Target, a DUF306 domain-containing protein from Sphingomonadales: MKKCTAFSAAALTAAFLALAGCTGDTATRPPAEVPPPAASGLSGTSWKLVNFQSSDDAQGTATPGEGRSYTLEFGADGALAMQLDCNRGRATYAAGASNALTIGPVASTRALCPQPDIGQTLAARLPDVASYTLRDGHLFLALKMDGGIFEFAPL
Starting binder, a 64-residue minibinder: DDEDFDAMEELLKAIGIDDWSDLDADYVVVAADNDDGNIVAELEDKDGRVLYYMVNGKLYEVAQ

Here is the predicted structure of the unmutated complex.
């Protein structure tokens, strides 16, 4: 009789030649196929906005209004969660070599918060971030084309 | 909280985008309540111009 699988003898069972053995985590992790070593230092960290320093002297420095809170939380999976005072936002981020940082489009709520409210500026400019610096316990996000620098303190 | 983001996601799906991470960075997605208390989701371009909005499950395209 037939044994199913005649070749079951696929003894070769033993040999998936191209075993490539899926490196374990086939979880389709996005292209950041192997998370960079902790060189970025962002994953798992949370920050609150201290100021925005525009490189254009005409715009000057903006700071959160009294009692306002603007925060970023960098998730381990590339998620970026944010509080924009009375609003909330989320985006994705990817840290790269030489402190490169890319932030994707921001989705956010748009309730009317008490003035002054810098949250719209933060949400609108985050996708323009090109790099980050961790210094003296603070996080600095620099915008492309000298657009300015956001400074954050740790939560 | 989750309702606002659900509405934004519905808008994106209605225009053929399955996930916000697939949205071009030149666009912004937002949600807010209108005067009747319904959630309105909007897709805006980088200049703040509304291109689409969705309210009560119906998608509207803003004339250009």
């Amino acid at each position: 009789m037939k044994k199913c699988t005649a070749f079951s003898a696929a003894a070769l069972t033993a040999a998936f030649l191209a075993l490539a053995g899926c490196t374990g985590d086939t979880a389709t992790r996005p292209p950041a196929e192997v998370p960079p070593p902790a060189a970025s230092g962002l994953s798992g960290t949370s920050w609150k906005l201290v100021n925005f320093q525009s490189s254009d002297d005409a715009q000057g420095t903006a700071t959160p209004g009294e009692g306002r809170s603007y925060t970023l939380e960098f998730g381990a999976d590339g998620a970026l969660a944010m509080q924009l005072d009375c609003n909330r936002g989320r985006a994705t981020y990817a840290a790269g070599a030489s402190n490169a940082l890319t932030i994707g489009p921001v989705a956010s709520t748009r309730a009317l918060c008490p003035q002054p409210d810098i949250g719209q500026t933060l949400a609108a400019r985050l996708p323009d971030v090109a790099s980050y610096t961790l210094r003296d316990g603070h996080l600095f996000l620099a915008l492309k084309m000298d657009g300015g620098i956001f400074e954050f303190a740790p939560l | 909280d989750d309702e606002d983001f659900d509405a934004m996601e519905e808008l994106l799906k209605a225009i053929g985008i399955d996930d916000w991470s697939d949205l071009d960075a030149d666009y912004v997605v937002v949600a807010a309540d209108n005067d009747d208390g319904n959630i309105v989701a909007e897709l805006e371009d980088k200049d703040g111009r509304v291109l689409y909005y969705m309210v009560n499950g119906k998608l509207y395209e803003v004339a250009q």

All structures and outcomes here were computed, not measured: each change in binding reflects how a structure prediction model scored that variant's interface. The reference is the best design so far, beginning with the starting binder.

The site on the target was a mostly stranded surface. It included Arg88, Gly89 and Arg90 on one stretch and Val106 to Thr109 on another, with Gly104, Pro105 and Arg110 in loops and Pro127 in a helix. Three arginines made it notably basic, and Ala107 and Pro105 added small nonpolar patches.

The starting binder met this surface in three ways. Near its N-terminus, Asp1 formed a salt bridge with target Arg88, while Phe5 and Met8 on the first helix covered Ala107 and its neighbors. In the following loop, Trp20 and Leu23 reached Arg90, Ala107 and Pro105. Finally, the strand from Val28 to Ala32 ran along the target, with backbone hydrogen bonds from Val29 to Ser108 and from Ala31 to Ser108 and Arg110. Glu44, on the next strand, paired with Arg110.

## Trp20→Asp / Val29→Met

In the reference, loop residue Trp20 lay against target Arg90 and Ala107. Val29 covered Ala107 with its side chain and hydrogen-bonded to Ser108 through its backbone. The double change left the predicted hold of the binder on the target much looser than in the reference, which was kept. The model gave no reliable placement for either new residue, so their contacts cannot be read. Replacing a large aromatic with a small charged side chain probably cost nonpolar contact at Ala107, but the two changes were not separated.

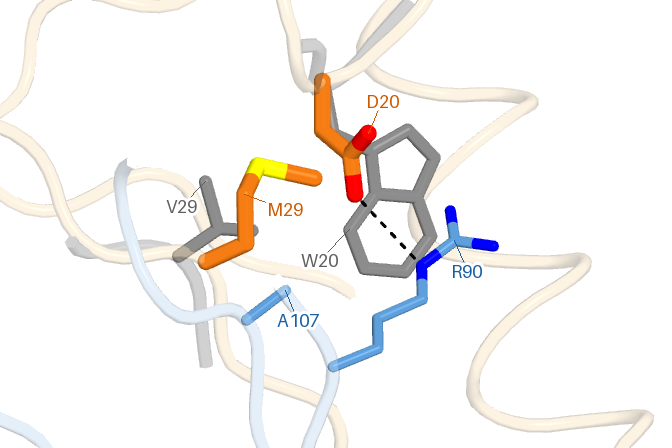
Close-up of Trp20→Asp and Val29→Met, with the old side chains in gray, the new ones in orange and target residues Arg90 and Ala107 in blue. The close-ups each come from a single predicted structure, whose polar contacts are dashed; the description keeps to bonds found in a majority of the models.

## Phe5→Tyr / Ala25→Asn

Phe5, on the first helix, packed across target Arg88, Gly89, Arg90 and Ala107. Ala25, in the loop before the strand, made only light contact with Pro105 and Pro127. Once both changes were made, the predicted interaction with the target was severely undermined, and the reference stood. Neither new residue was placed with confidence. Tyrosine keeps the aromatic ring but adds a polar hydroxyl, which may have suited this packed position poorly; a contribution from Asn25 cannot be excluded.

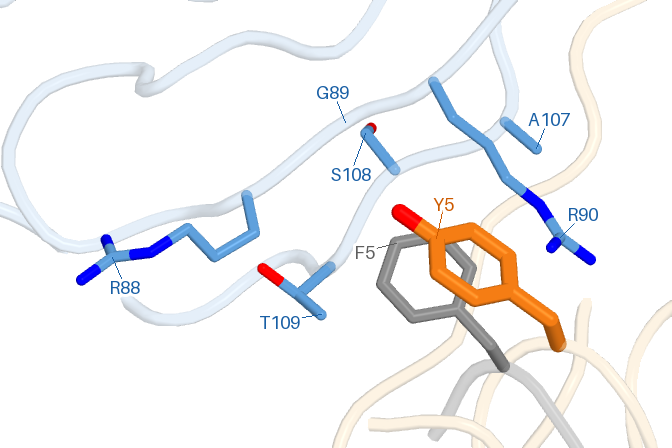
Close-up of Phe5→Tyr near target residues Arg88, Gly89, Arg90, Ala107, Ser108 and Thr109.

## Asp24→Ala

Asp24 sat in the loop and only grazed target Pro105. Under this single change, the predicted affinity of the binder did not appreciably move, and the reference was retained. Ala24 still grazed Pro105, and the neighboring Ser21 gained contact with target Thr92. The acidic side chain had no charged partner here, which is probably why its removal mattered so little.

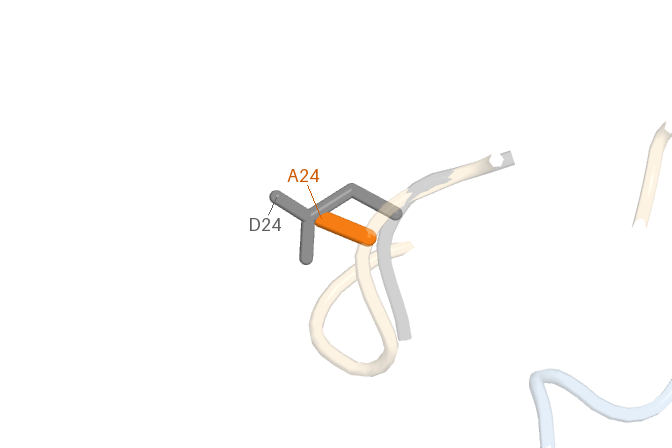
Close-up of Asp24→Ala, where no target residue is close enough to be drawn.

## Val28→Ser / Ala31→Gly

Both residues belonged to the binder's edge against the target. Val28 touched Val106 and Arg110 lightly, while Ala31 hydrogen-bonded through its backbone to Ser108 and Arg110. Modeling suggested that, upon this double change, the binder lost affinity for the target, a plain rather than a large drop. The reference was unchanged. The new contacts could not be assigned with confidence. Serine is smaller and more polar than valine, and glycine makes a backbone more flexible, so either change could have weakened the strand; the variant does not say which did.

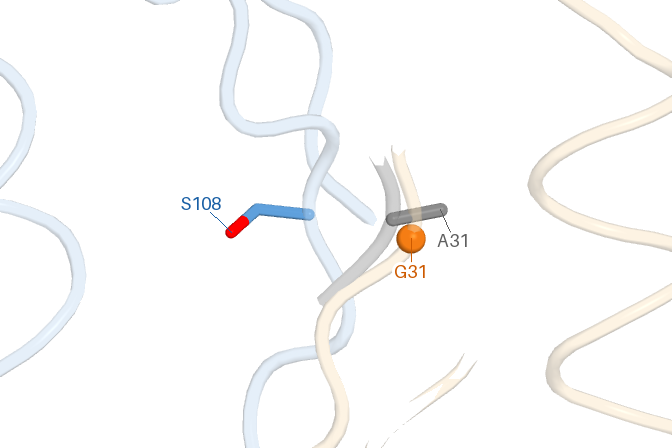
Close-up of Ala31→Gly beside target residue Ser108.

## Phe5→Trp

This change tested position 5 alone. Phe5 still covered Arg88, Gly89, Arg90 and Ala107 of the target in the reference. The substitution left the binder's predicted hold far looser than before, so the reference was not replaced. No dependable pose emerged for Trp5. Since tryptophan is also aromatic, aromaticity alone was evidently not enough; its greater bulk may have been too much for the space that phenylalanine filled.

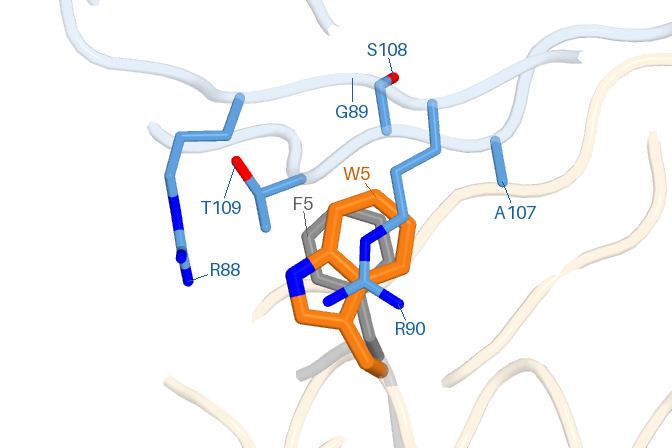
Close-up of Phe5→Trp near target residues Arg88, Gly89, Arg90, Ala107, Ser108 and Thr109.

## Phe5→Met / Ala31→Ser

Here the helix residue packed on Arg88, Gly89, Arg90 and Ala107 was changed together with the strand residue whose backbone bonded to Ser108 and Arg110. With both in place, the modeled interaction was badly undermined, and the reference carried on. Neither Met5 nor Ser31 had a confident position. Methionine is nonpolar but lacks an aromatic ring, which may have made it a poor stand-in for phenylalanine. The added hydroxyl at position 31 could also have contributed.

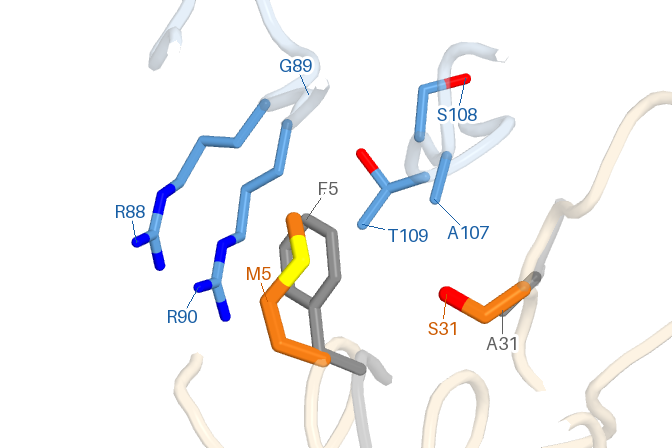
Close-up of Phe5→Met and Ala31→Ser near target residues Arg88, Gly89, Arg90, Ala107, Ser108 and Thr109.

## Asp1→Val / Phe5→Arg

Asp1 packed on target Arg88 and formed a salt bridge with it; Phe5 covered the adjoining Arg88, Gly89, Arg90 and Ala107. Under this pair of changes, the expected affinity moved sharply downward. The reference remained in place. The model did not settle on a trustworthy arrangement for either residue. The variant removed a negative charge and added a positive one beside two target arginines, so repulsion is a likely contributor, though the share of each change is unknown.

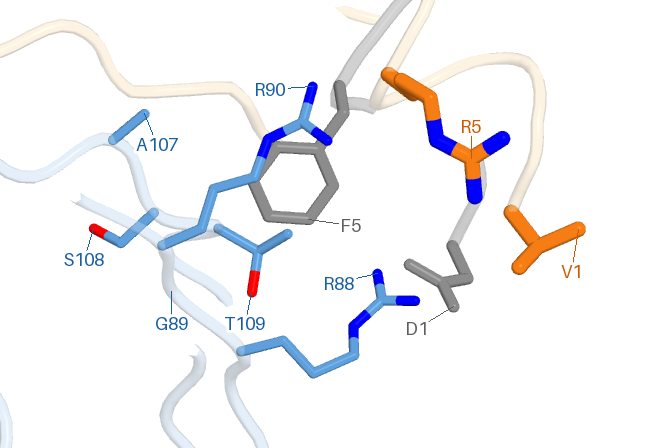
Close-up of Asp1→Val and Phe5→Arg, laid onto the earlier design's pose, with target residues Arg88, Gly89, Arg90, Ala107, Ser108 and Thr109.

## Leu23→Lys / Val28→Ile

Leu23, in the loop, rested on target Pro105, and Val28 lightly touched Val106 and Arg110. Modeling suggested that the binder carrying both changes lost affinity for the target, by a plain margin, and the reference was kept. The contacts of Lys23 and Ile28 were left unresolved. A charged lysine is a weaker match than leucine for nonpolar Pro105, which may explain part of the loss. The effect of isoleucine cannot be isolated.

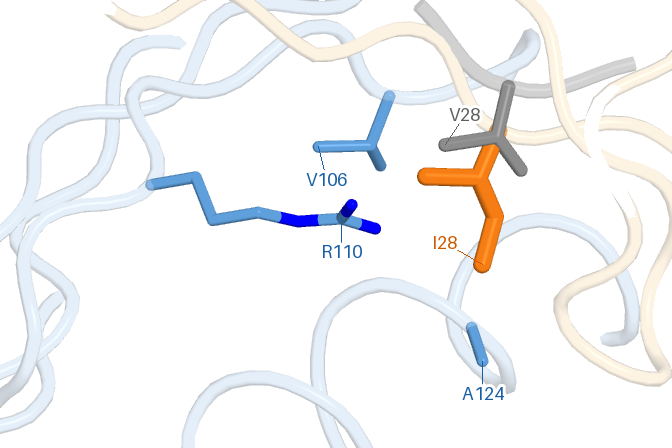
Close-up of Val28→Ile near target residues Val106, Arg110 and Ala124.

## Ala25→Lys

Ala25 had only slight contact with target Pro105 and Pro127. This single change left the binder with a predicted hold plainly tighter than that of the reference, and the Lys25 design became the new reference. The lysine side chain packed on Pro127 and hydrogen-bonded to that residue's backbone. A longer side chain able to hydrogen-bond probably reached what alanine could not.

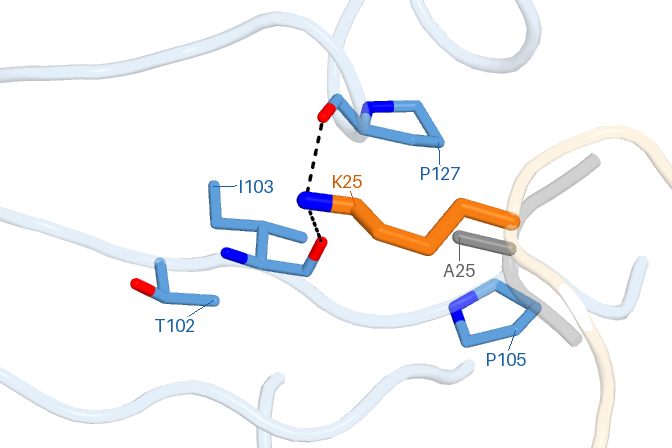
Close-up of Ala25→Lys near target residues Thr102, Ile103, Pro105 and Pro127.

## Val29→Leu / Ala31→Asp

In the new reference, the backbones of both residues tied the binder strand to the target: Val29 to Ser108, and Ala31 to Ser108 and Arg110. Once both were changed, the predicted interaction was heavily undermined, and the reference was not updated. No confident contacts were available for Leu29 or Asp31. Although aspartate could in principle attract Arg110, its charge and size may have disturbed the strand. Leucine's bulk may have done the same.

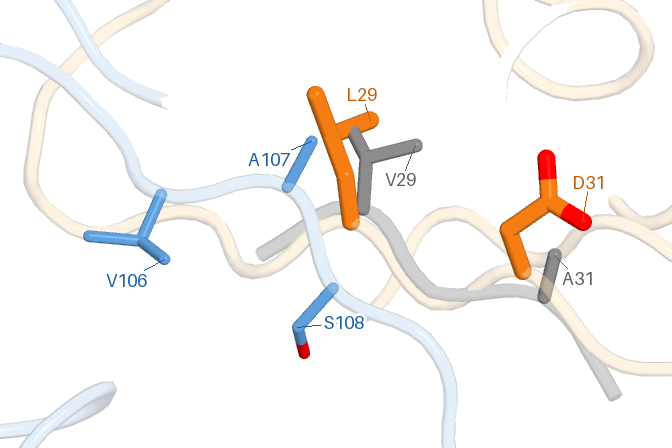
Close-up of Val29→Leu and Ala31→Asp, laid onto the earlier design's pose, with target residues Val106, Ala107 and Ser108.

## Asp24→Ser / Val28→Met

Asp24 grazed target Pro105, and Val28 touched Val106 and Arg110 without packing closely on either. Under this double change, the predicted affinity moved strongly upward, and the variant became the reference. Ser24 kept its slight contact with Pro105, while Met28 packed on Val106. The longer nonpolar side chain probably accounted for much of the gain, given that losing Asp24 had mattered little in the earlier alanine variant. Still, Met28 was not tested alone.

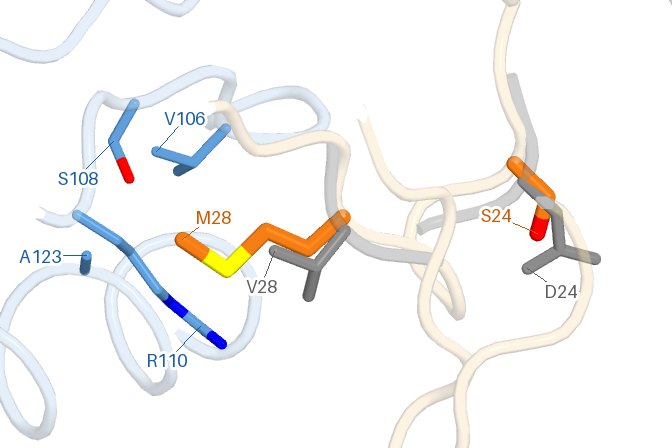
Close-up of Asp24→Ser and Val28→Met near target residues Val106, Ser108, Arg110 and Ala123.

## Phe5→Met / Ala31→Glu

In this reference, Phe5 covered Thr109 as well as Arg88, Gly89, Arg90 and Ala107, and Ala31 kept its backbone bonds to Ser108 and Arg110. Modeling suggested that, with both residues changed, the binder lost a great deal of affinity for the target. The reference stayed as it was. Neither replacement had a reliable pose. As in the earlier variant with Met5, the aromatic ring was gone, and a large charged side chain now also stood at position 31. The two effects remain entangled.

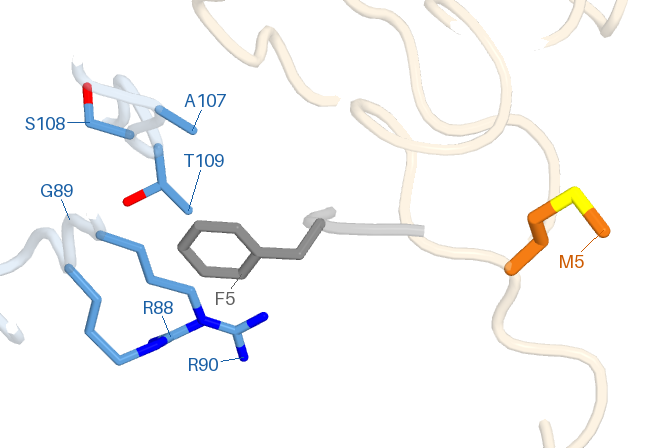
Close-up of Phe5→Met, laid onto the earlier design's pose, with target residues Arg88, Gly89, Arg90, Ala107, Ser108 and Thr109.

## Val30→His / Glu44→Gln

Both residues met target Arg110: Val30 by packing and Glu44 through a salt bridge. The double change left the modeled hold much looser than the reference, which was therefore kept. His30 still packed on Arg110 and hydrogen-bonded to Ser108 and Arg110, but Gln44 only brushed Arg110. Elsewhere, Phe5 lost its contact with Thr109, and Met28 shifted from Val106 to Ala124. Neutral glutamine cannot form the salt bridge that glutamate did, a likely part of the cost. The extra hydrogen bonds evidently did not compensate.

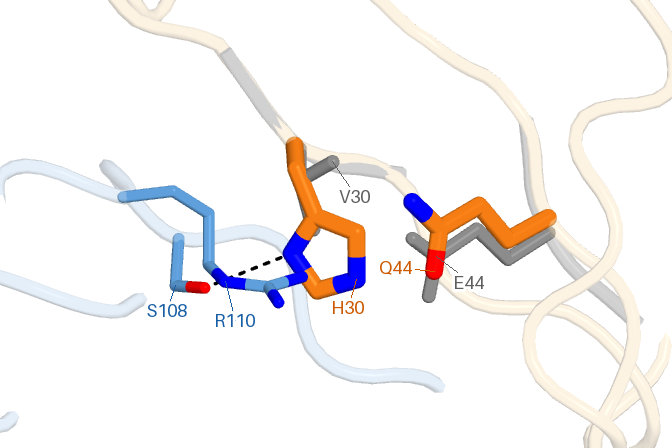
Close-up of Val30→His and Glu44→Gln near target residues Ser108 and Arg110.

## Trp20→Pro / Leu23→Met

Trp20 now packed on target Arg90 and Ala91, and Leu23 on Pro105. Once the two were changed, the predicted interaction was strengthened by a plain margin, and this variant became the reference. Pro20 made only slight contact with Pro105, while Met23 still packed on it. The contacts alone do not explain the gain, since the tryptophan packing was lost. Proline's rigidity may have steadied the loop, but neither change was tested by itself.

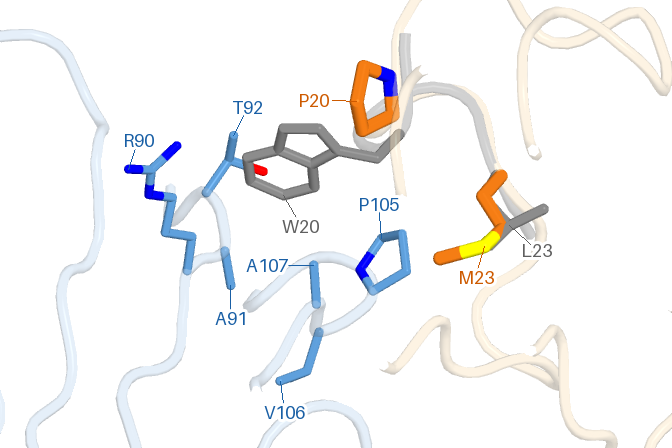
Close-up of Trp20→Pro and Leu23→Met near target residues Arg90, Ala91, Thr92, Pro105, Val106 and Ala107.

## Asp1→Ser / Ala32→Ser

Asp1 held its salt bridge with target Arg88, and Ala32 packed on Arg110 from the strand. Under these changes, the computed affinity moved plainly downward, leaving the reference in place. Ser1 made no lasting contact with the target, whereas Ser32 still packed on Arg110. The lost charge pairing at Arg88 is one possible cause; the added polarity at position 32 is another.

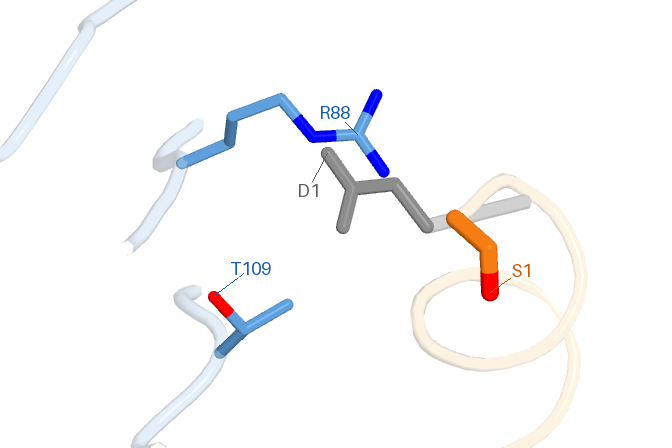
Close-up of Asp1→Ser near target residues Arg88 and Thr109.

## Asp1→Ser / Asp19→His

The same change at position 1, again removing the salt bridge with Arg88, was paired with one at Asp19, a loop residue with no steady target contact. Modeling suggested that the binder roughly retained its affinity for the target, and the reference was not replaced. Ser1 grazed Thr109, and His19 made no steady contact. The Arg88 salt bridge therefore seemed dispensable in this setting, unless His19 offset its loss in a way the contacts do not show.

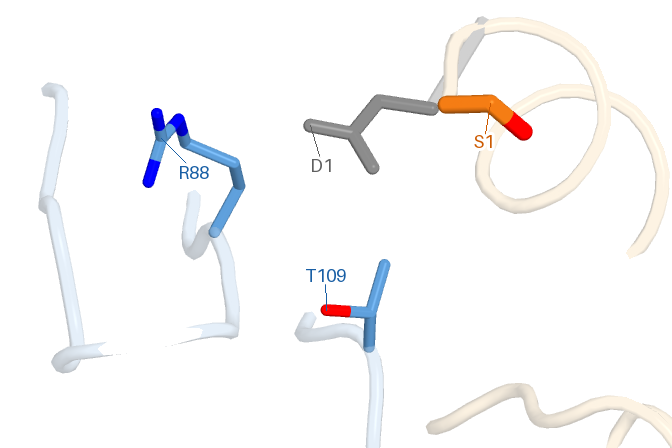
Close-up of Asp1→Ser near target residues Arg88 and Thr109.

## Ser24→Tyr / Ala31→Arg

Ser24 lightly touched target Pro105, and Ala31 made its backbone bonds to Ser108 and Arg110. This double change left the binder's predicted hold far looser than the reference, which was retained. Neither new side chain was placed with confidence. Arginine at position 31 brought a large positive charge close to target Arg110, so repulsion and crowding are plausible, though Tyr24 may have contributed.

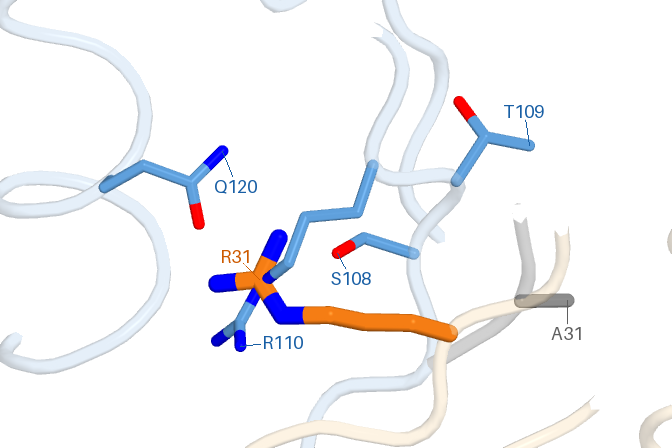
Close-up of Ala31→Arg, laid onto the earlier design's pose, with target residues Ser108, Thr109, Arg110 and Gln120.

## Final design

The best design overall was the variant with Pro20 and Met23, which also carried Ser24, Lys25 and Met28. Its predicted binding was far stronger than that of the starting binder, and its interface was modeled with confidence. Lys25 hydrogen-bonded to the backbones of target Ile103 and Pro127, and Asp2 formed a salt bridge with Arg90.

Final binder: DDEDFDAMEELLKAIGIDDPSDMSKDYMVVAADNDDGNIVAELEDKDGRVLYYMVNGKLYEVAQ

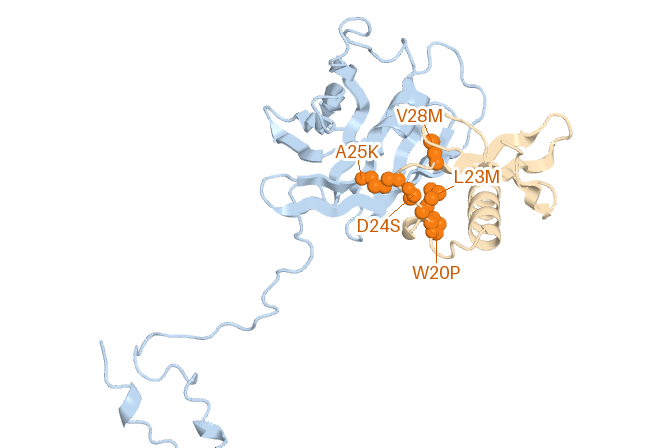
The whole final complex, with the target in pale blue, the binder in pale orange and the side chains that differ from the start as orange spheres.

## What this target wants from a binder

The predictions favored phenylalanine at position 5, set against Arg88 to Arg90, Ala107 and Thr109. Tyrosine, tryptophan, methionine and arginine all accompanied large losses, and tryptophan did so alone. This position appears to need an aromatic, nonpolar side chain of just that size.

The strand along Ser108 and Arg110 favored what it already had. Every variant that altered Ala31 did worse, whether the replacement was glycine, polar or charged, though always alongside another change. A small, nonpolar residue looks safest there. Val29 deserves similar caution, as both variants that changed it fared much worse, again never alone.

The clearest gain came from Lys25, which reached the target backbone near Pro127. At position 28, methionine packing on Val106 accompanied a large gain, while serine and isoleucine appeared in weaker variants; all three were tested in pairs. Position 23 seemed to suit a nonpolar side chain against Pro105, with leucine or methionine preferable to lysine. Position 20 tolerated the loss of tryptophan when proline replaced it alongside Met23, but not when aspartate did alongside Met29.

Acidic residues suited the target's arginines, with Glu44 facing Arg110 the one to preserve, although its loss was tested only together with Val30→His. Asp1 seemed less critical, and position 24 accepted small side chains. Overall, the predictions advise against adding positive charge beside the arginines, or bulk and charge along the paired strand.